A tyrosine on a helix near the end of the target chain sits where the two halves of an antibody Fv converge, touched by both the heavy-chain CDR-H3 loop and the light-chain framework. The target is an HTH arsR-type domain-containing protein from Alphaproteobacteria, and the rest of the site is rich in leucines, cysteines and glutamates.

Target sequence: MGVSDFMLENAGEASEFLKPLTHPLRLVILCRLLEGEANVGELEHVSGAPQAVVSKQLANLRAAGLVDFRRDGREIYYTLSHARTRRILLVLYEEFCEECR

Starting design: VH: QVQLVQSGAEVKKPGASVKVSCKASGYTRTNYYMNWVRQAPRQGLEWMGMIYFGNGDTRYAQKFKDRVTMTRDTSTSTVYMELSSLRSEDTAVYYCARASVFFVISTIHYWGQGTLVTVSS VL: DIVMTQTPLSLSVTPGQPASISCRSSESFSPTSLIDRLYWYLHKPGQPPQLLIYLADNRRSGVPDRFSGSGSGTDFTLKISRVEAEDVGVYYCMQELGGISTFGGGTKVEIK

That tyrosine is target Y93. Residues are numbered sequentially along each chain, without an antibody numbering scheme. All structures and binding effects here are computed predictions, and none has been measured. Each variant is built on and compared with the working design, meaning the best one so far.

Should light-chain L55E be adopted, the target is predicted to be held far more weakly. The leucine in CDR-L2 only grazes target L90, and the variant cannot be placed reliably on the target. A charge may be costly beside this nonpolar patch, but there are no new contacts to confirm that.

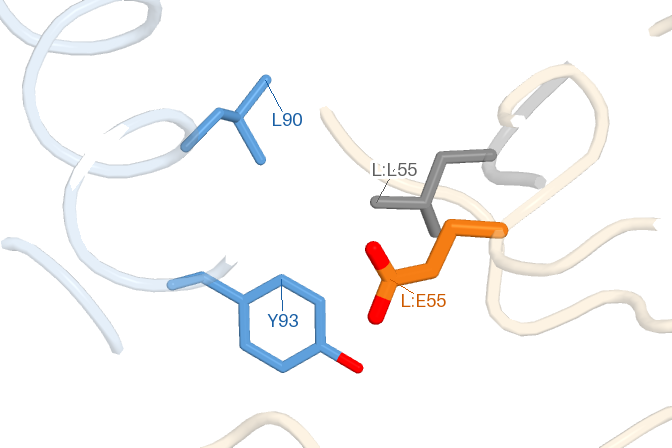
Light-chain L55E near target L90 and Y93, with the old side chain gray, the new one orange and target residues blue. The close-ups each come from a single predicted structure, whose polar contacts are dashed; the description keeps to bonds found in a majority of the models.

With heavy-chain S100V introduced, predicted affinity holds about steady. The serine in CDR-H3 rests against target E99, and valine keeps that contact while also reaching C97. The extra nonpolar surface seems too little to matter, so serine stays.

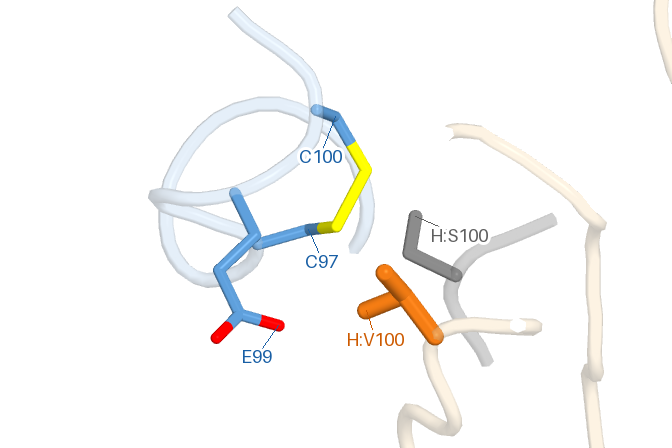
Heavy-chain S100V beside target C97, E99 and C100.

Grafting heavy-chain Y110F and light-chain S33G onto the working design loosens its modelled grip. The tyrosine hydrogen-bonds to the backbone of target E99, and the serine to the backbone of target L34 and E35. Both changes remove a hydroxyl, which could explain the loss, but the variant has no dependable pose and neither change can be singled out.

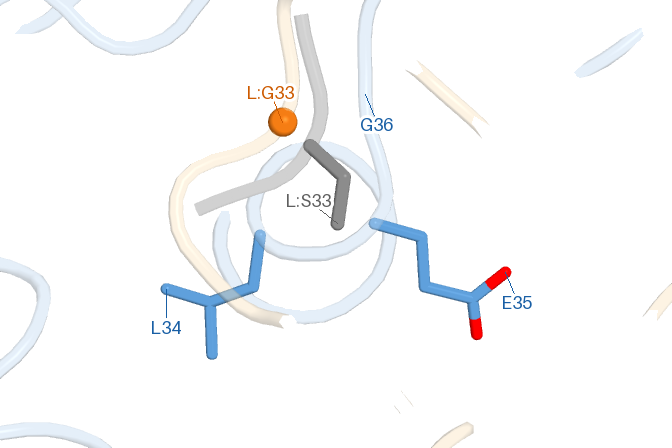
Light-chain S33G beside target L34, E35 and G36.

The heavy-chain S100K/T107I variant is expected to bind less tightly than the working design. It puts a long, charged lysine where serine touches target E99, and removes the threonine hydroxyl that bonds to target Y93. Lysine near a glutamate looks attractive on paper, but the modelled complex is too uncertain to show a salt bridge or explain the decline.

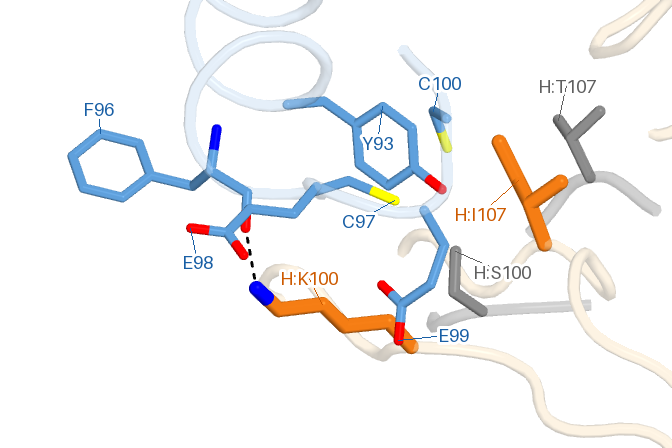
Heavy-chain S100K/T107I with target Y93 and the stretch from F96 to C100.

Should heavy-chain F102W be adopted, the target is predicted to be held more tightly. This CDR-H3 phenylalanine lies against target L92, Y93 and F96. Tryptophan keeps those partners and extends to C31 on another helix, so its larger ring probably fills the nonpolar space between the helices better. A salt bridge from heavy-chain R29 to target E98 is lost, but F102W joins the working design.

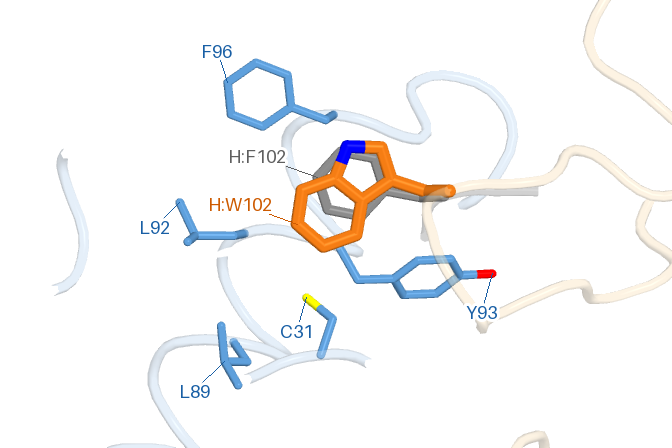
Heavy-chain F102W among target C31, L89, L92, Y93 and F96.

With heavy-chain Y110R introduced, computed affinity stays about the same. At the end of CDR-H3, arginine gives up the tyrosine's hydrogen bond to the backbone of target E99 but still leans on that residue. A positive charge near this acidic stretch may compensate, although no salt bridge appears. Tyrosine is retained.

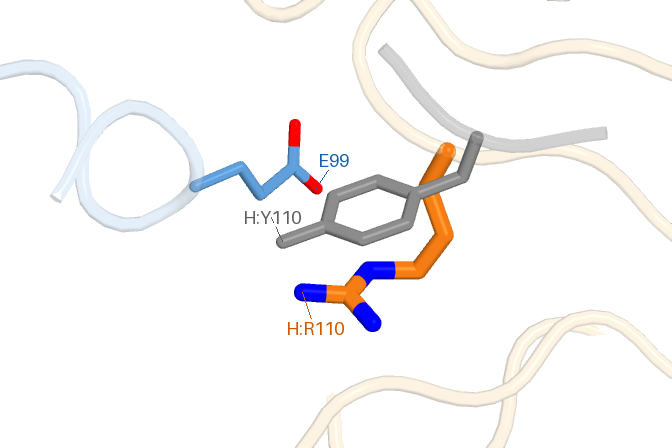
Heavy-chain Y110R next to target E99.

Grafting light-chain S33F onto the working design greatly loosens its predicted grip. The small CDR-L1 serine sits against target E35, while the phenylalanine variant finds no well-defined placement. Since this loop runs close along the target backbone, there is probably too little room for a ring.

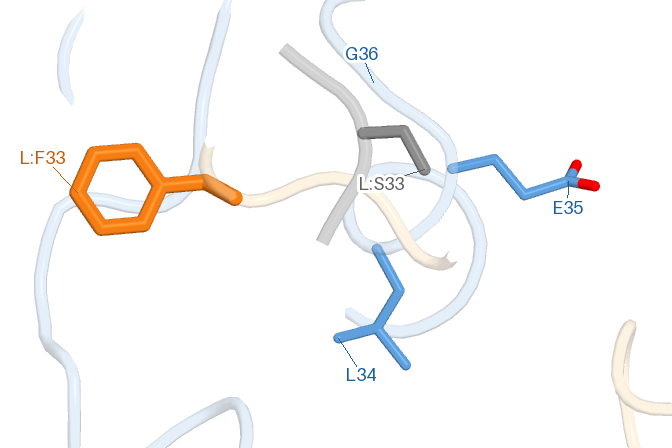
Light-chain S33F, laid onto the earlier design's pose, beside target L34, E35 and G36.

The variant combining heavy-chain V104R with light-chain I35Y is expected to bind less tightly. The valine touches target C31 and E35. Arginine leaves C31, reaches V46 and forms a salt bridge with E35, but also approaches the like charge of target R32. On the light chain, tyrosine keeps the isoleucine's backbone bond and packing with target L34, and trades contact with E35 for packing and hydrogen bonds at R86 and L90. Repulsion may outweigh these additions, though either change could be responsible.

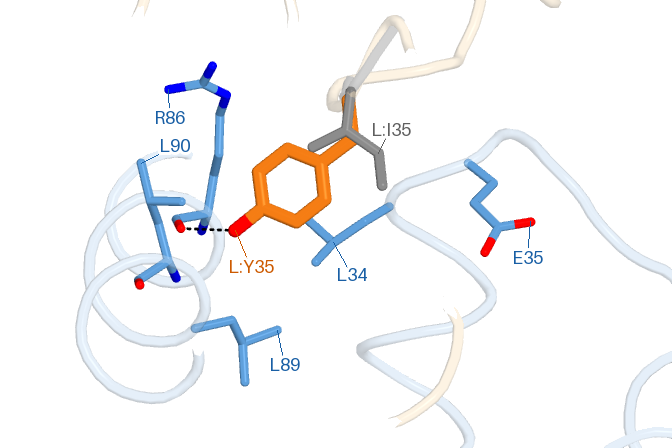
Light-chain I35Y among target L34, E35, R86, L89 and L90.

Should heavy-chain T107L be adopted, the modelled hold on the target weakens. Leucine loses the threonine's hydrogen bond to target Y93 and lies against C97, E99 and C100 instead. Meanwhile heavy-chain H109 loses its own contact with target C100, suggesting that the longer side chain displaces a neighbour.

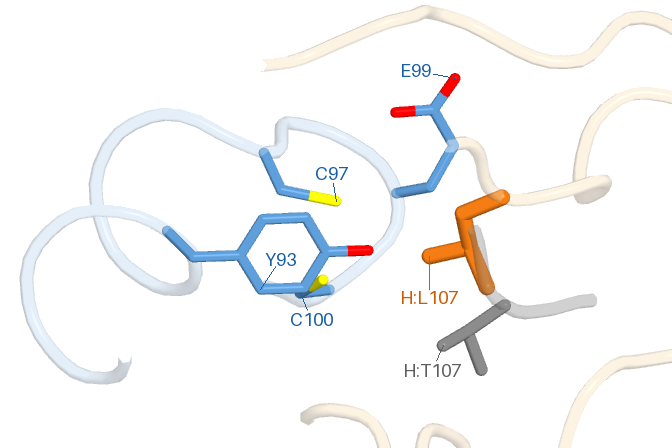
Heavy-chain T107L with target Y93, C97, E99 and C100.

With heavy-chain S100Y introduced, predicted affinity rises. In the working design the serine hydrogen-bonds to target E99, whereas tyrosine settles against F96 and C97. Heavy-chain R29 also gains a bond to the backbone of target F96, and heavy-chain W102 reaches target L89. The broad ring likely covers nonpolar surface that serine cannot, and S100Y is carried forward.

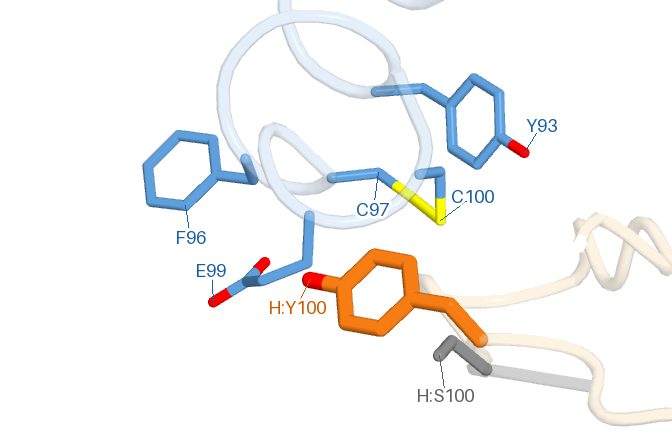
Heavy-chain S100Y beside target Y93, F96, C97 and E99.

Grafting heavy-chain Y100L onto this new working design sharply loosens its computed grip. Leucine touches target E99 and abandons F96 and C97. The contacts just gained by heavy-chain R29 and W102 disappear, as does a salt bridge between light-chain D57 and target R86. Together with the earlier valine, this suggests that nonpolar character alone is insufficient here and that the ring's shape and reach matter.

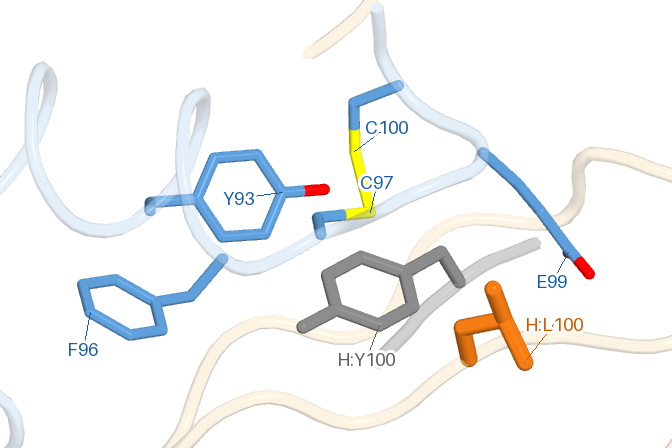
Heavy-chain Y100L beside target Y93, F96, C97 and E99.

The heavy-chain T107V variant is expected to bind about as well as the working design. Valine is close to threonine in shape but cannot make its hydrogen bond, and only brushes target Y93. That bond therefore seems to offer little net benefit, which points to size as the problem with leucine here. Threonine remains in place.

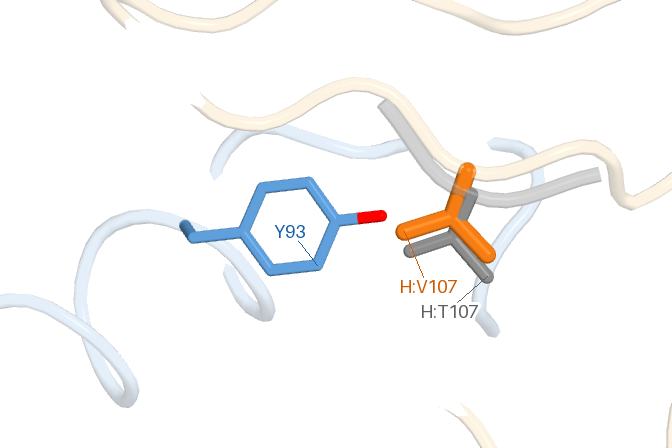
Heavy-chain T107V next to target Y93.

Should heavy-chain T107V and light-chain R37K be adopted together, the target is predicted to be held more tightly. Valine again gives up the bond to target Y93, and the CDR-L1 lysine keeps the arginine's packing and salt bridge with target E35. The backbone of heavy-chain Y100 gains a bond to target E99, while light-chain D57 loses its bridge to target R86. Because T107V alone is neutral, the benefit probably comes from lysine or from the pairing, though the contacts do not make clear why. Both changes enter the working design.

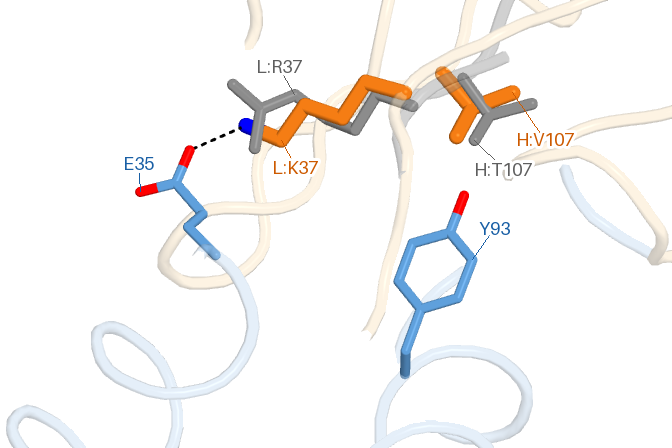
Light-chain R37K and heavy-chain T107V with target E35 and Y93.

With heavy-chain Y100D and light-chain Y54F introduced, predicted affinity falls steeply. Aspartate forfeits the ring's contacts with target F96 and C97 and puts a negative charge near E99, which loses its salt bridge to heavy-chain R98. In the light-chain framework, phenylalanine still meets target Y93 but cannot hydrogen-bond to E94. Lost packing and charge repulsion are plausible causes, although the missing hydroxyl may contribute too.

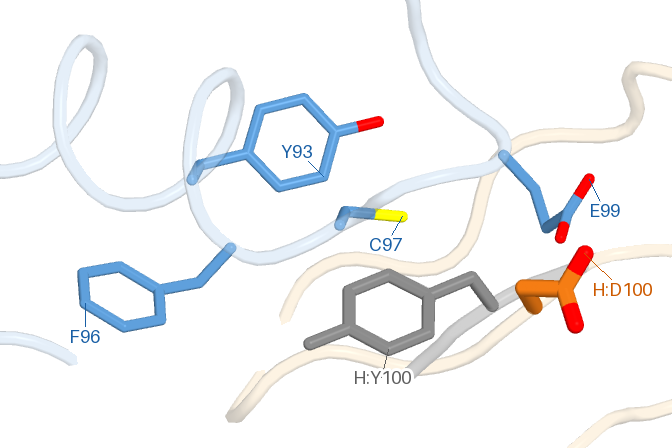
Heavy-chain Y100D near target Y93, F96, C97 and E99.

Grafting heavy-chain F103L onto the working design loosens its modelled grip. The CDR-H3 phenylalanine spans target L27, V28 and C31 along one helix, and leucine no longer reaches V28. A few contacts form elsewhere, but they apparently do not make up for the smaller coverage of this nonpolar patch.

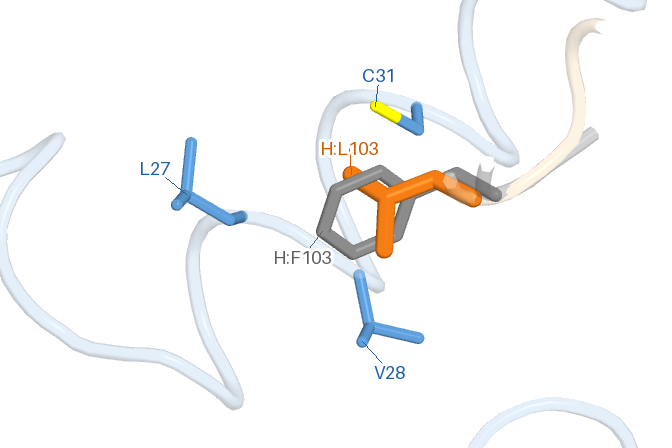
Heavy-chain F103L against target L27, V28 and C31.

The heavy-chain I105Y variant is expected to bind less tightly than the working design. Isoleucine contacts target Y93, and tyrosine adds L34, L89 and L90. However, heavy-chain W102 loses target C31, and the backbone bonds from light-chain L34 to target R86 and from light-chain I35 to target L34 both break. The larger side chain seems to win its contacts by crowding its neighbours out of theirs.

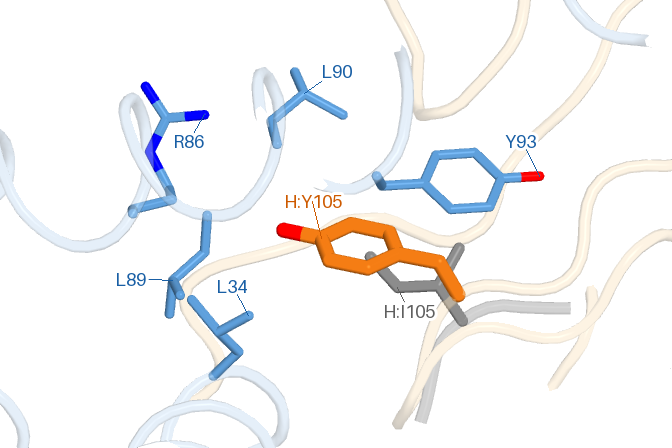
Heavy-chain I105Y among target L34, R86, L89, L90 and Y93.

Should light-chain S30P be adopted, the target is predicted to be held about equally tightly. Serine only skims target E35 and G36, and proline has similarly faint contact with E35. This CDR-L1 position appears peripheral, and the change is not kept.

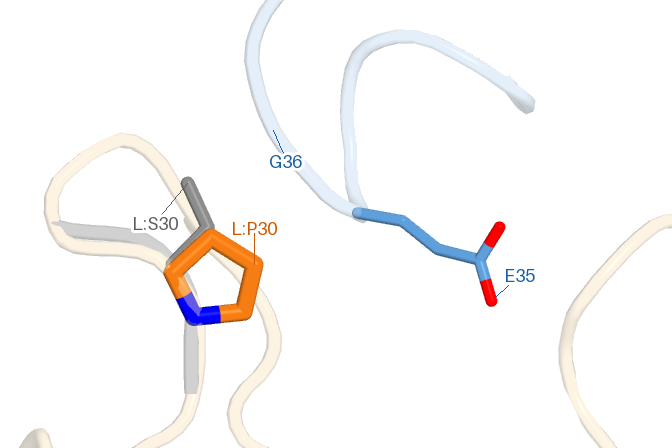
Light-chain S30P near target E35 and G36.

With heavy-chain V104P/V107T introduced, computed affinity drops sharply. Threonine restores the hydrogen bond to target Y93, while proline keeps the valine's contacts with target C31 and E35 and adds L34. Yet heavy-chain F103 shifts from target L27 and V28 toward R32 and V46, and heavy-chain W102 loses target L89. Threonine and valine perform alike in the earlier comparison, so proline's constrained backbone is the likelier cause, although it is not tested alone.

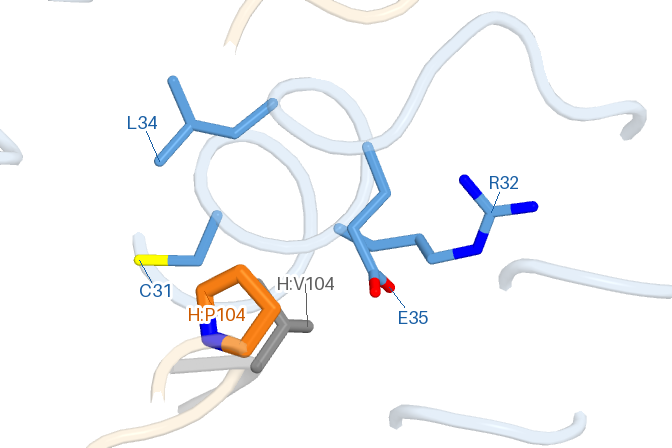
Heavy-chain V104P beside target C31, R32, L34 and E35.

The best design overall carries heavy-chain S100Y/F102W/T107V and light-chain R37K. It is predicted to bind far more tightly than the starting design, and its interface is modelled with confidence.

Final design: VH: QVQLVQSGAEVKKPGASVKVSCKASGYTRTNYYMNWVRQAPRQGLEWMGMIYFGNGDTRYAQKFKDRVTMTRDTSTSTVYMELSSLRSEDTAVYYCARAYVWFVISVIHYWGQGTLVTVSS VL: DIVMTQTPLSLSVTPGQPASISCRSSESFSPTSLIDKLYWYLHKPGQPPQLLIYLADNRRSGVPDRFSGSGSGTDFTLKISRVEAEDVGVYYCMQELGGISTFGGGTKVEIK

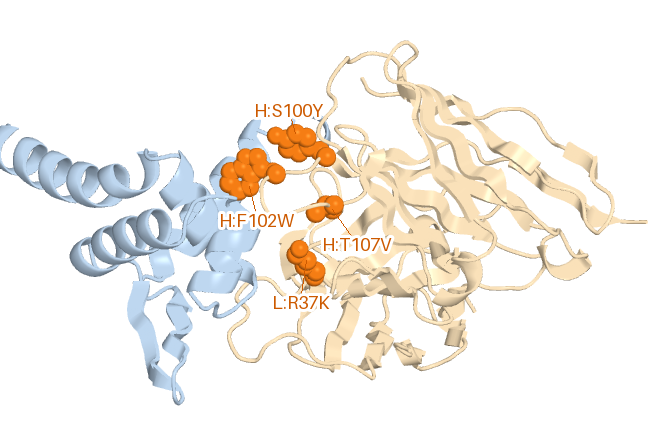
The whole final complex, with the target pale blue, the binder pale orange and the side chains that differ from the start shown as orange spheres.

For this target, the predictions favor large aromatic side chains in CDR-H3: heavy-chain Y100 against target F96 and C97, heavy-chain W102 between target C31 and the helix bearing Y93, and heavy-chain F103 across target L27, V28 and C31. Around these rings they favor compact, branched residues, with valine at heavy-chain 104 and 107 and isoleucine at 105.

The preferred design also gives the target's glutamates polar partners, pairing heavy-chain R98 with E99, light-chain K37 with E35 and light-chain Y54 with E94. CDR-L1 lies close to the target, with a small serine at light-chain 33 and backbone hydrogen bonds from light-chain L34 and I35.

The predictions argue against an acidic residue at light-chain 55, against giving up the ring at heavy-chain 100, and against extra bulk at light-chain 33 or heavy-chain 105 and 107. Arginine and proline at heavy-chain 104 are also suspect, though each appears only alongside another change. Added contacts tend to be favored when they leave the aromatic packing and the CDR-L1 backbone bonds in place.